# Varying a minibinder against a RelE/ParE family toxin

The target was a bacterial RelE/ParE family toxin from a type II toxin-antitoxin system.

Target sequence: MATTPGLLTFVETTVFTKRVTALHLEDSLQMLQHELLANPEAGDVEPGTGGLRKVRMRDPGRAKGKRGGARVHYLWLKHKDRIYLIFVYGKNESAKLTAEQKRQLRQIATQIRDQA

The starting design was a 94-residue minibinder: SEDFEEEELRRGFPFEVKARREGGVLYITIRYESSEGRVKIYRYRVRRRREGEEEVEEEADSEEARLRLLWAKRYADFYAGGLVNVELEREEEE

The site centred on the target strand from T9 to T13 and the nearby strand residues R82, Y84 and F87. Target helices flanked it, contributing T14 to T21, a face running from E26 to L37, and another from E100 to I112.

All structures and effects described here came from computational prediction, and none was measured. Each candidate was made from the best design so far, called the baseline, and compared with it.

## 1. R74Y

In the binder's second helix, R74 formed a salt bridge with target E12 and rested against L29. With tyrosine there, the candidate was expected to be a weaker binder. It could not be placed reliably on the target, but losing the positive charge opposite E12 was a plausible cause.

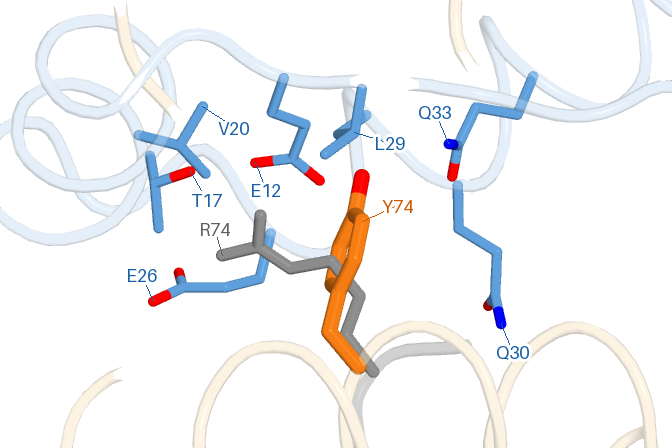
R74Y overlaid on the earlier pose, with the old side chain in gray, the new one in orange and target residues, including E12 and L29, in blue. Throughout, dashed lines are the polar contacts of just the one model drawn; a bond that most other predictions lack is treated as absent in the text.

## 2. E63W

Binder E63, in the same helix, paired with target K18. The tryptophan variant was expected to bind more weakly. Its pose was uncertain, so a poor fit between the bulky, neutral ring and this charged spot could only be inferred.

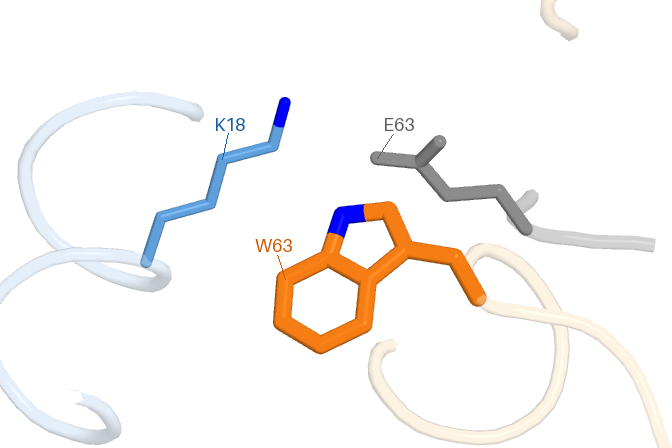
E63W beside target K18.

## 3. G12P

G12 lay in the loop after the binder's first helix and only grazed target Q111. Proline was expected to make a far stronger binder, and G12P entered the baseline.

P12 lay against target I108 and Q111, and its backbone hydrogen-bonded to that of T14. Binder F4 gained contacts with target V15 and I108, although binder E8 lost its salt bridge to target K18. Glycine is flexible and proline is constrained, so the mutation may have held the loop in a shape that suited the site.

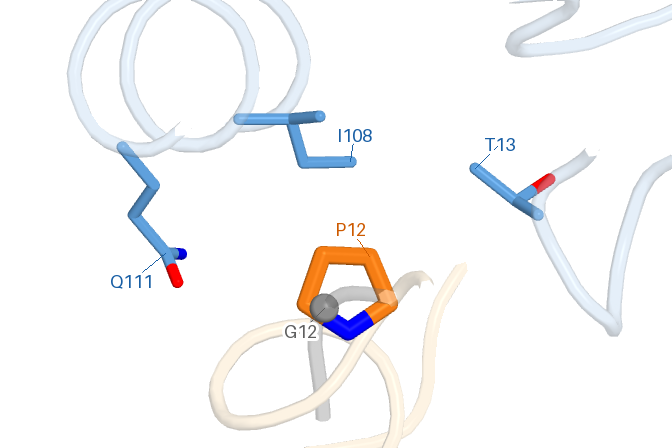
G12P with target T13, I108 and Q111.

## 4. F13E

The binder's next loop residue, F13, sat in a largely hydrophobic patch formed by target V11, E12, T13, Y84, I86, I108 and I112. Glutamate gave a candidate expected to be a weaker binder.

The new side chain found no lasting partner, and the pose shifted. A carboxylate is a poor substitute for an aromatic ring on such a surface, and in this design probably nothing else made up for the lost packing.

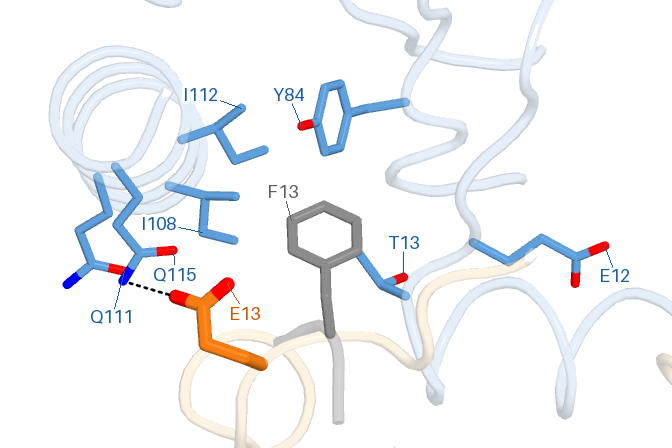
F13E with target T13, Y84, I108 and I112.

## 5. L9N+L70N+Y75H

In the binder's first helix, L9 touched target Q104 and I108 and made a backbone hydrogen bond to Q111. In the second, L70 met target T17, while Y75 lay against target F10 and E12 and hydrogen-bonded to E12 and Q33.

The combination was expected to be a much weaker binder, and no dependable pose emerged. All three replacements were more polar and may have cost hydrophobic packing, but their separate effects could not be told apart.

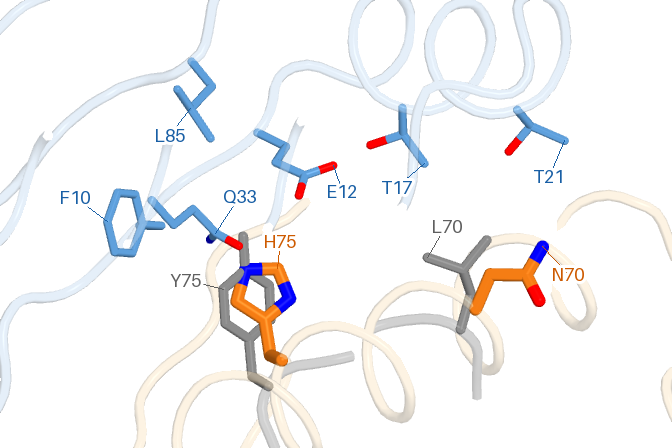
Y75H and L70N with target F10, E12, T17 and Q33.

## 6. P14F

P14 began the binder's first strand and contacted target T14. Much weaker binding was expected with phenylalanine in its place, so the baseline kept proline.

The ring reached target V11 and Y84, but the pose shifted and binder D3 lost its contacts with target F87 and Q101. Binder F13 already used V11 and Y84 in this baseline, so the neighbouring rings may have competed for one patch.

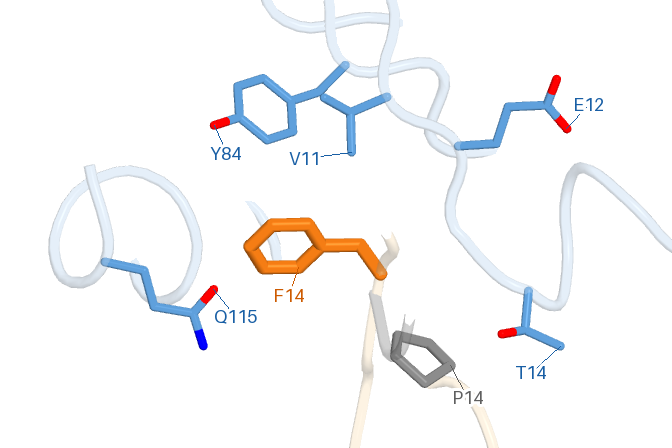
P14F with target V11, T14 and Y84.

## 7. L70K

Binder L70 leaned on target T17 from the second helix. The lysine candidate was expected to be a weaker binder, even though K70 formed a hydrogen bond to target T21. Charged groups are costly to remove from water, and the new bond may not have repaid that cost.

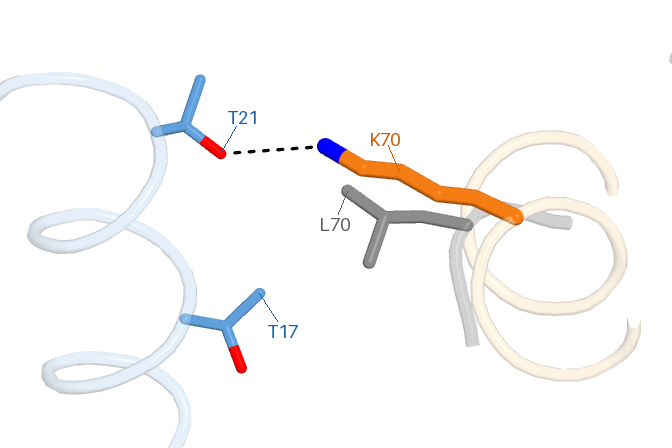
L70K beside target T17 and T21.

## 8. F13I

Isoleucine replaced binder F13, the loop residue covering the patch around target V11, Y84 and I112. The result was expected to be a far weaker binder.

I13 held no consistent contact with the target, and binder F4 lost touch with target I108. Hydrophobicity alone was apparently not enough: the shorter, branched side chain probably lacked the ring's reach and shape.

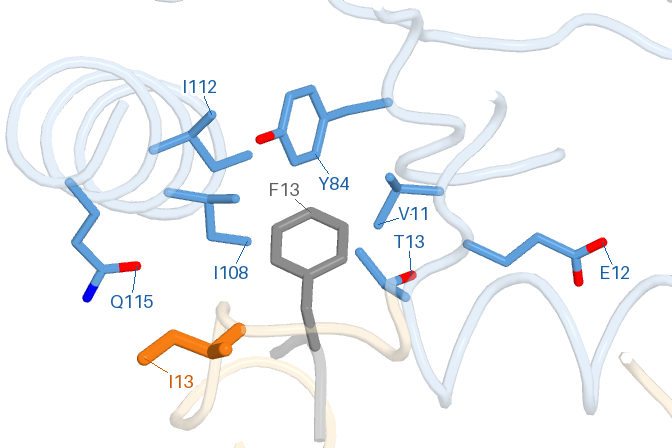
F13I with target V11, Y84, I108 and I112.

## 9. L70F

This candidate exchanged binder L70, which touched target T17, for phenylalanine. It was expected to bind about as well as the baseline and was not carried forward.

F70 had no persistent target contact. Elsewhere, binder A19 gained a backbone hydrogen bond with target L7 and binder E8 regained its salt bridge, while binder W71 lost its hydrogen bond to target T17. Such gains and losses may have cancelled, and direct packing from position 70 seemed dispensable.

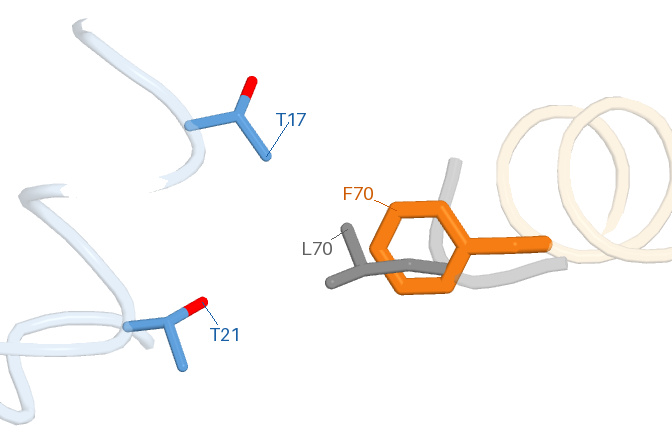
L70F beside target T17 and T21.

## 10. Y75F

Binder Y75 set its ring against target F10 and E12 and hydrogen-bonded to E12 and Q33. Phenylalanine, which lacks only the hydroxyl, was expected to yield a far weaker binder. There was no trustworthy pose to inspect, but so large an effect from so small a change suggested that the hydroxyl's hydrogen bonds anchored the second helix.

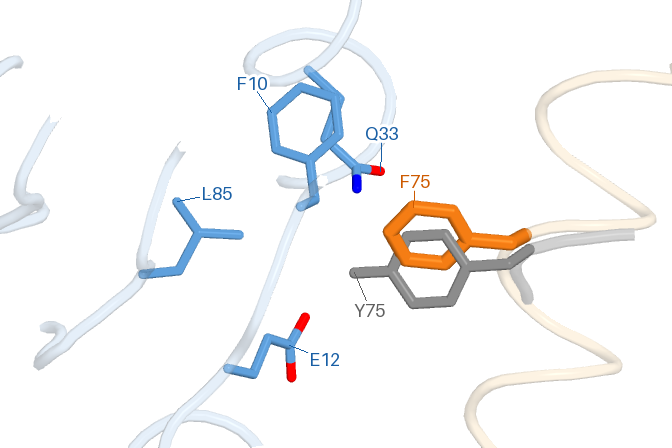
Y75F with target F10, E12, Q33 and L85.

## 11. E2H+F4L+L9R

These mutations all fell in the binder's first helix. E2 hydrogen-bonded to target Q104 and sat near the similarly charged E100. F4 touched target V15, F87, Q104, L105 and I108, and L9 met target Q104, I108 and Q111.

Together they were expected to weaken binding greatly, and the binder's position became uncertain. Shrinking F4 and bringing a charge near target I108 could both have hurt, though neither was tested alone.

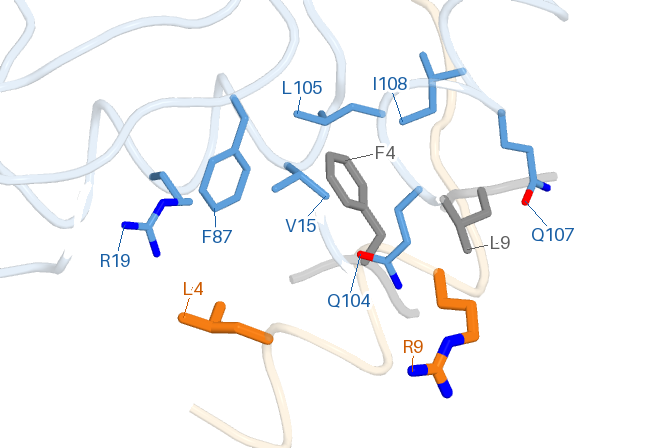
F4L and L9R overlaid on the earlier pose, with target V15, F87, L105 and I108.

## 12. R10Q+P12Y+E63W

In the baseline, binder R10 in the first helix only brushed target Q111, as binder E63 did target K18. Loop residue P12 contacted target I108 and Q111 and shared a backbone hydrogen bond with T14.

This candidate was expected to be a much weaker binder and had no reliable pose. Losing proline's constraint was one possible reason, and E63W had been unfavourable in the starting design, but no single mutation could be blamed.

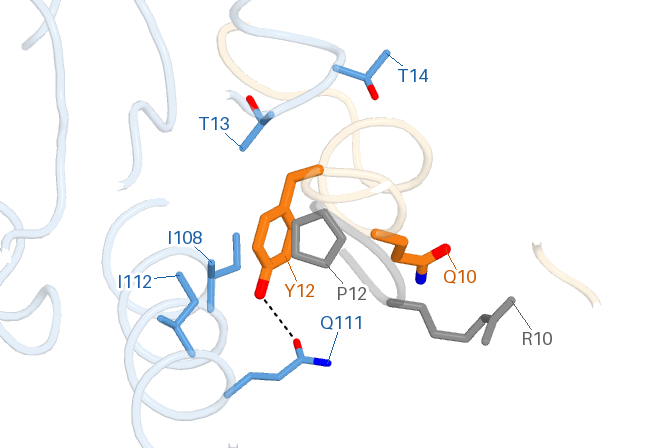
P12Y and R10Q with target T14, I108 and Q111.

## 13. F4K+F13E+W71V

Binder F4 lay against target V15, F87 and the helix bearing I108, and binder F13 covered the patch around target Y84. W71, in the binder's second helix, touched and hydrogen-bonded to target E12 and T17. The combination was expected to be a stronger binder and became the baseline, with G12P retained.

The pose shifted. K4 made no stable contact, E13 formed a backbone hydrogen bond to target T14, and V71 touched target T17. Binder E5 and E8 gained salt bridges to target R19 and K18, respectively, and binder L9 reached target F87. Since F13E alone had been unfavourable, the benefit probably depended on the rearranged interface as a whole.

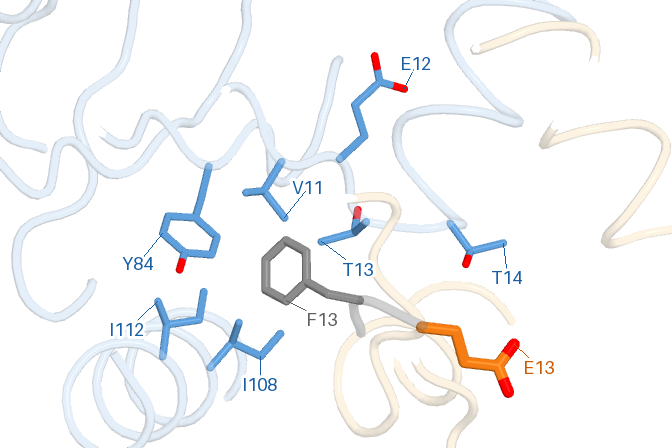
F13E with target V11, T13, T14 and Y84.

## 14. E5L

Binder E5, in the first helix, now paired with target R19. Leucine was expected to leave binding essentially unchanged, and the baseline kept glutamate.

L5 settled against target F87 and binder E6 gained contacts with target E100 and Q104, while binder D77 lost a hydrogen bond to target Q30. New packing apparently offset the lost polar interactions.

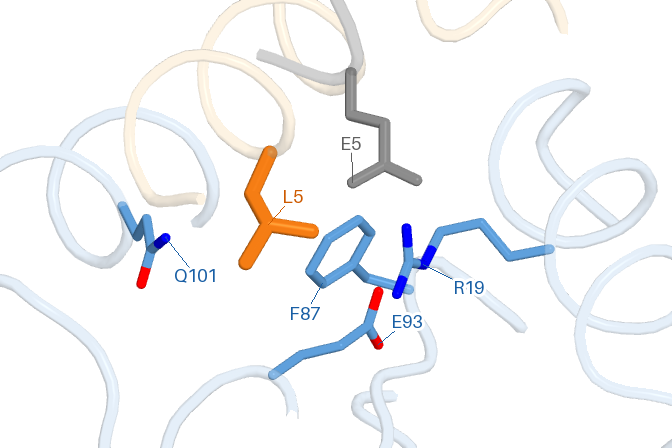
E5L with target R19 and F87, the old binder overlaid on the new pose.

## 15. V17Y

V17, in the binder's first strand, made a backbone hydrogen bond with the backbone of target F10. A far weaker binder was expected from the change to tyrosine.

Y17 only skimmed target T9 and F10, without that bond, and binder E16 lost its packing against target T9. Valine favours strands, and the much larger tyrosine may have disturbed the pairing between the two proteins.

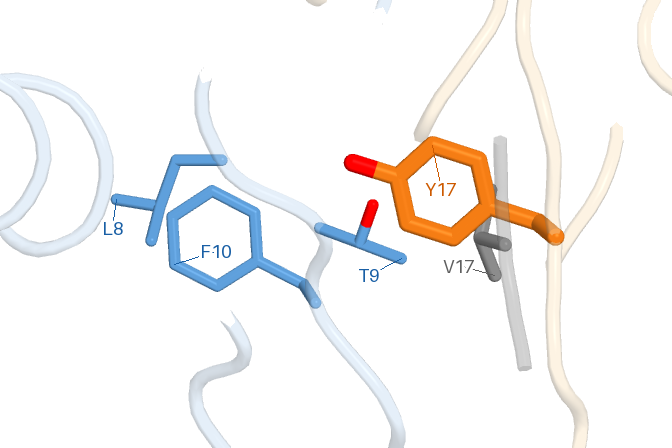
V17Y with target L8, T9 and F10.

## 16. Y75S

Binder Y75 still lay against target F10, E12 and Q33, hydrogen-bonding to the latter two. The serine candidate was expected to be a much weaker binder.

S75 kept no regular contact with the target. Serine has a hydroxyl but was probably too short to deliver it. Read alongside Y75F, this suggested that the position needed both the ring and the hydroxyl at its tip.

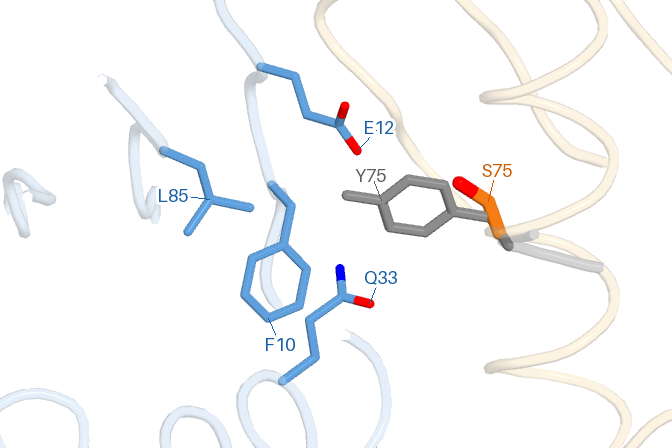
Y75S with target F10, E12 and Q33.

## 17. P14F

In the current baseline, P14 at the start of the binder's first strand made only glancing contact with target V11, E12 and T13. With phenylalanine, the candidate was expected to be a far stronger binder, and it became the baseline.

F14 nestled against target V11, T13, Y84 and I112, much of the patch once covered by binder F13. The same mutation had been strongly unfavourable in candidate 6, when F13 was present. The likely difference was that the patch now stood vacant, although the other mutations in candidate 13 may also have mattered.

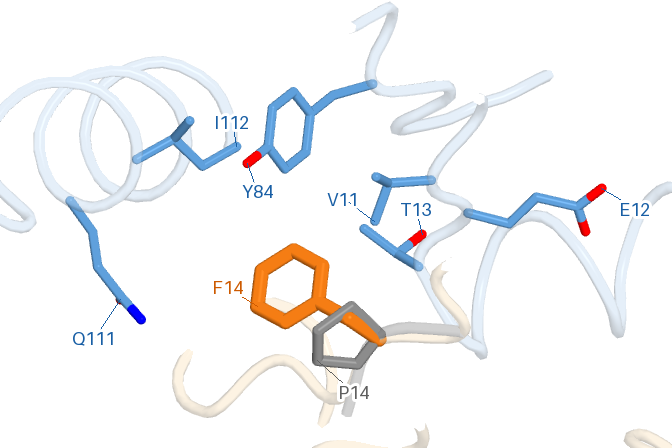
P14F with target V11, T13, Y84 and I112.

## What the target wanted from a binder

Candidate 17 was the best design overall. It carried F4K+G12P+F13E+P14F+W71V, had a confidently predicted interface, and was expected to be a far stronger binder than the start.

Final sequence: SEDKEEEELRRPEFFEVKARREGGVLYITIRYESSEGRVKIYRYRVRRRREGEEEVEEEADSEEARLRLLVAKRYADFYAGGLVNVELEREEEE

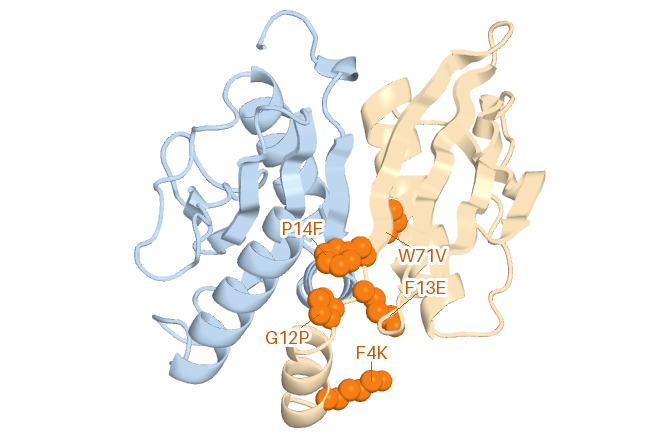
The final complex, with the target in pale blue, the binder in pale orange and side chains that differ from the start as orange spheres.

The predictions favoured proline at binder position 12 and a single phenylalanine on the target patch of V11, T13, Y84 and I112. That ring did best at position 14, in the company of binder K4, E13 and V71. Next to it, binder F15 and a compact V17 paired through their backbones with target E12 and F10.

In the binder's second helix, the predictions favoured tyrosine at 75 for target E12 and Q33, arginine at 74 for target E12, and glutamate over tryptophan at 63, facing target K18. Binder F78 and L9 supplied hydrophobic packing near target L37 and I108, respectively, though neither was varied alone. Position 5 accepted glutamate or leucine, and position 70 leucine or phenylalanine.

The predictions argued against adjacent phenylalanines at binder positions 13 and 14, removing F13 with no accompanying change, tyrosine at 17, lysine at 70, and stripping Y75 of either its ring or its hydroxyl.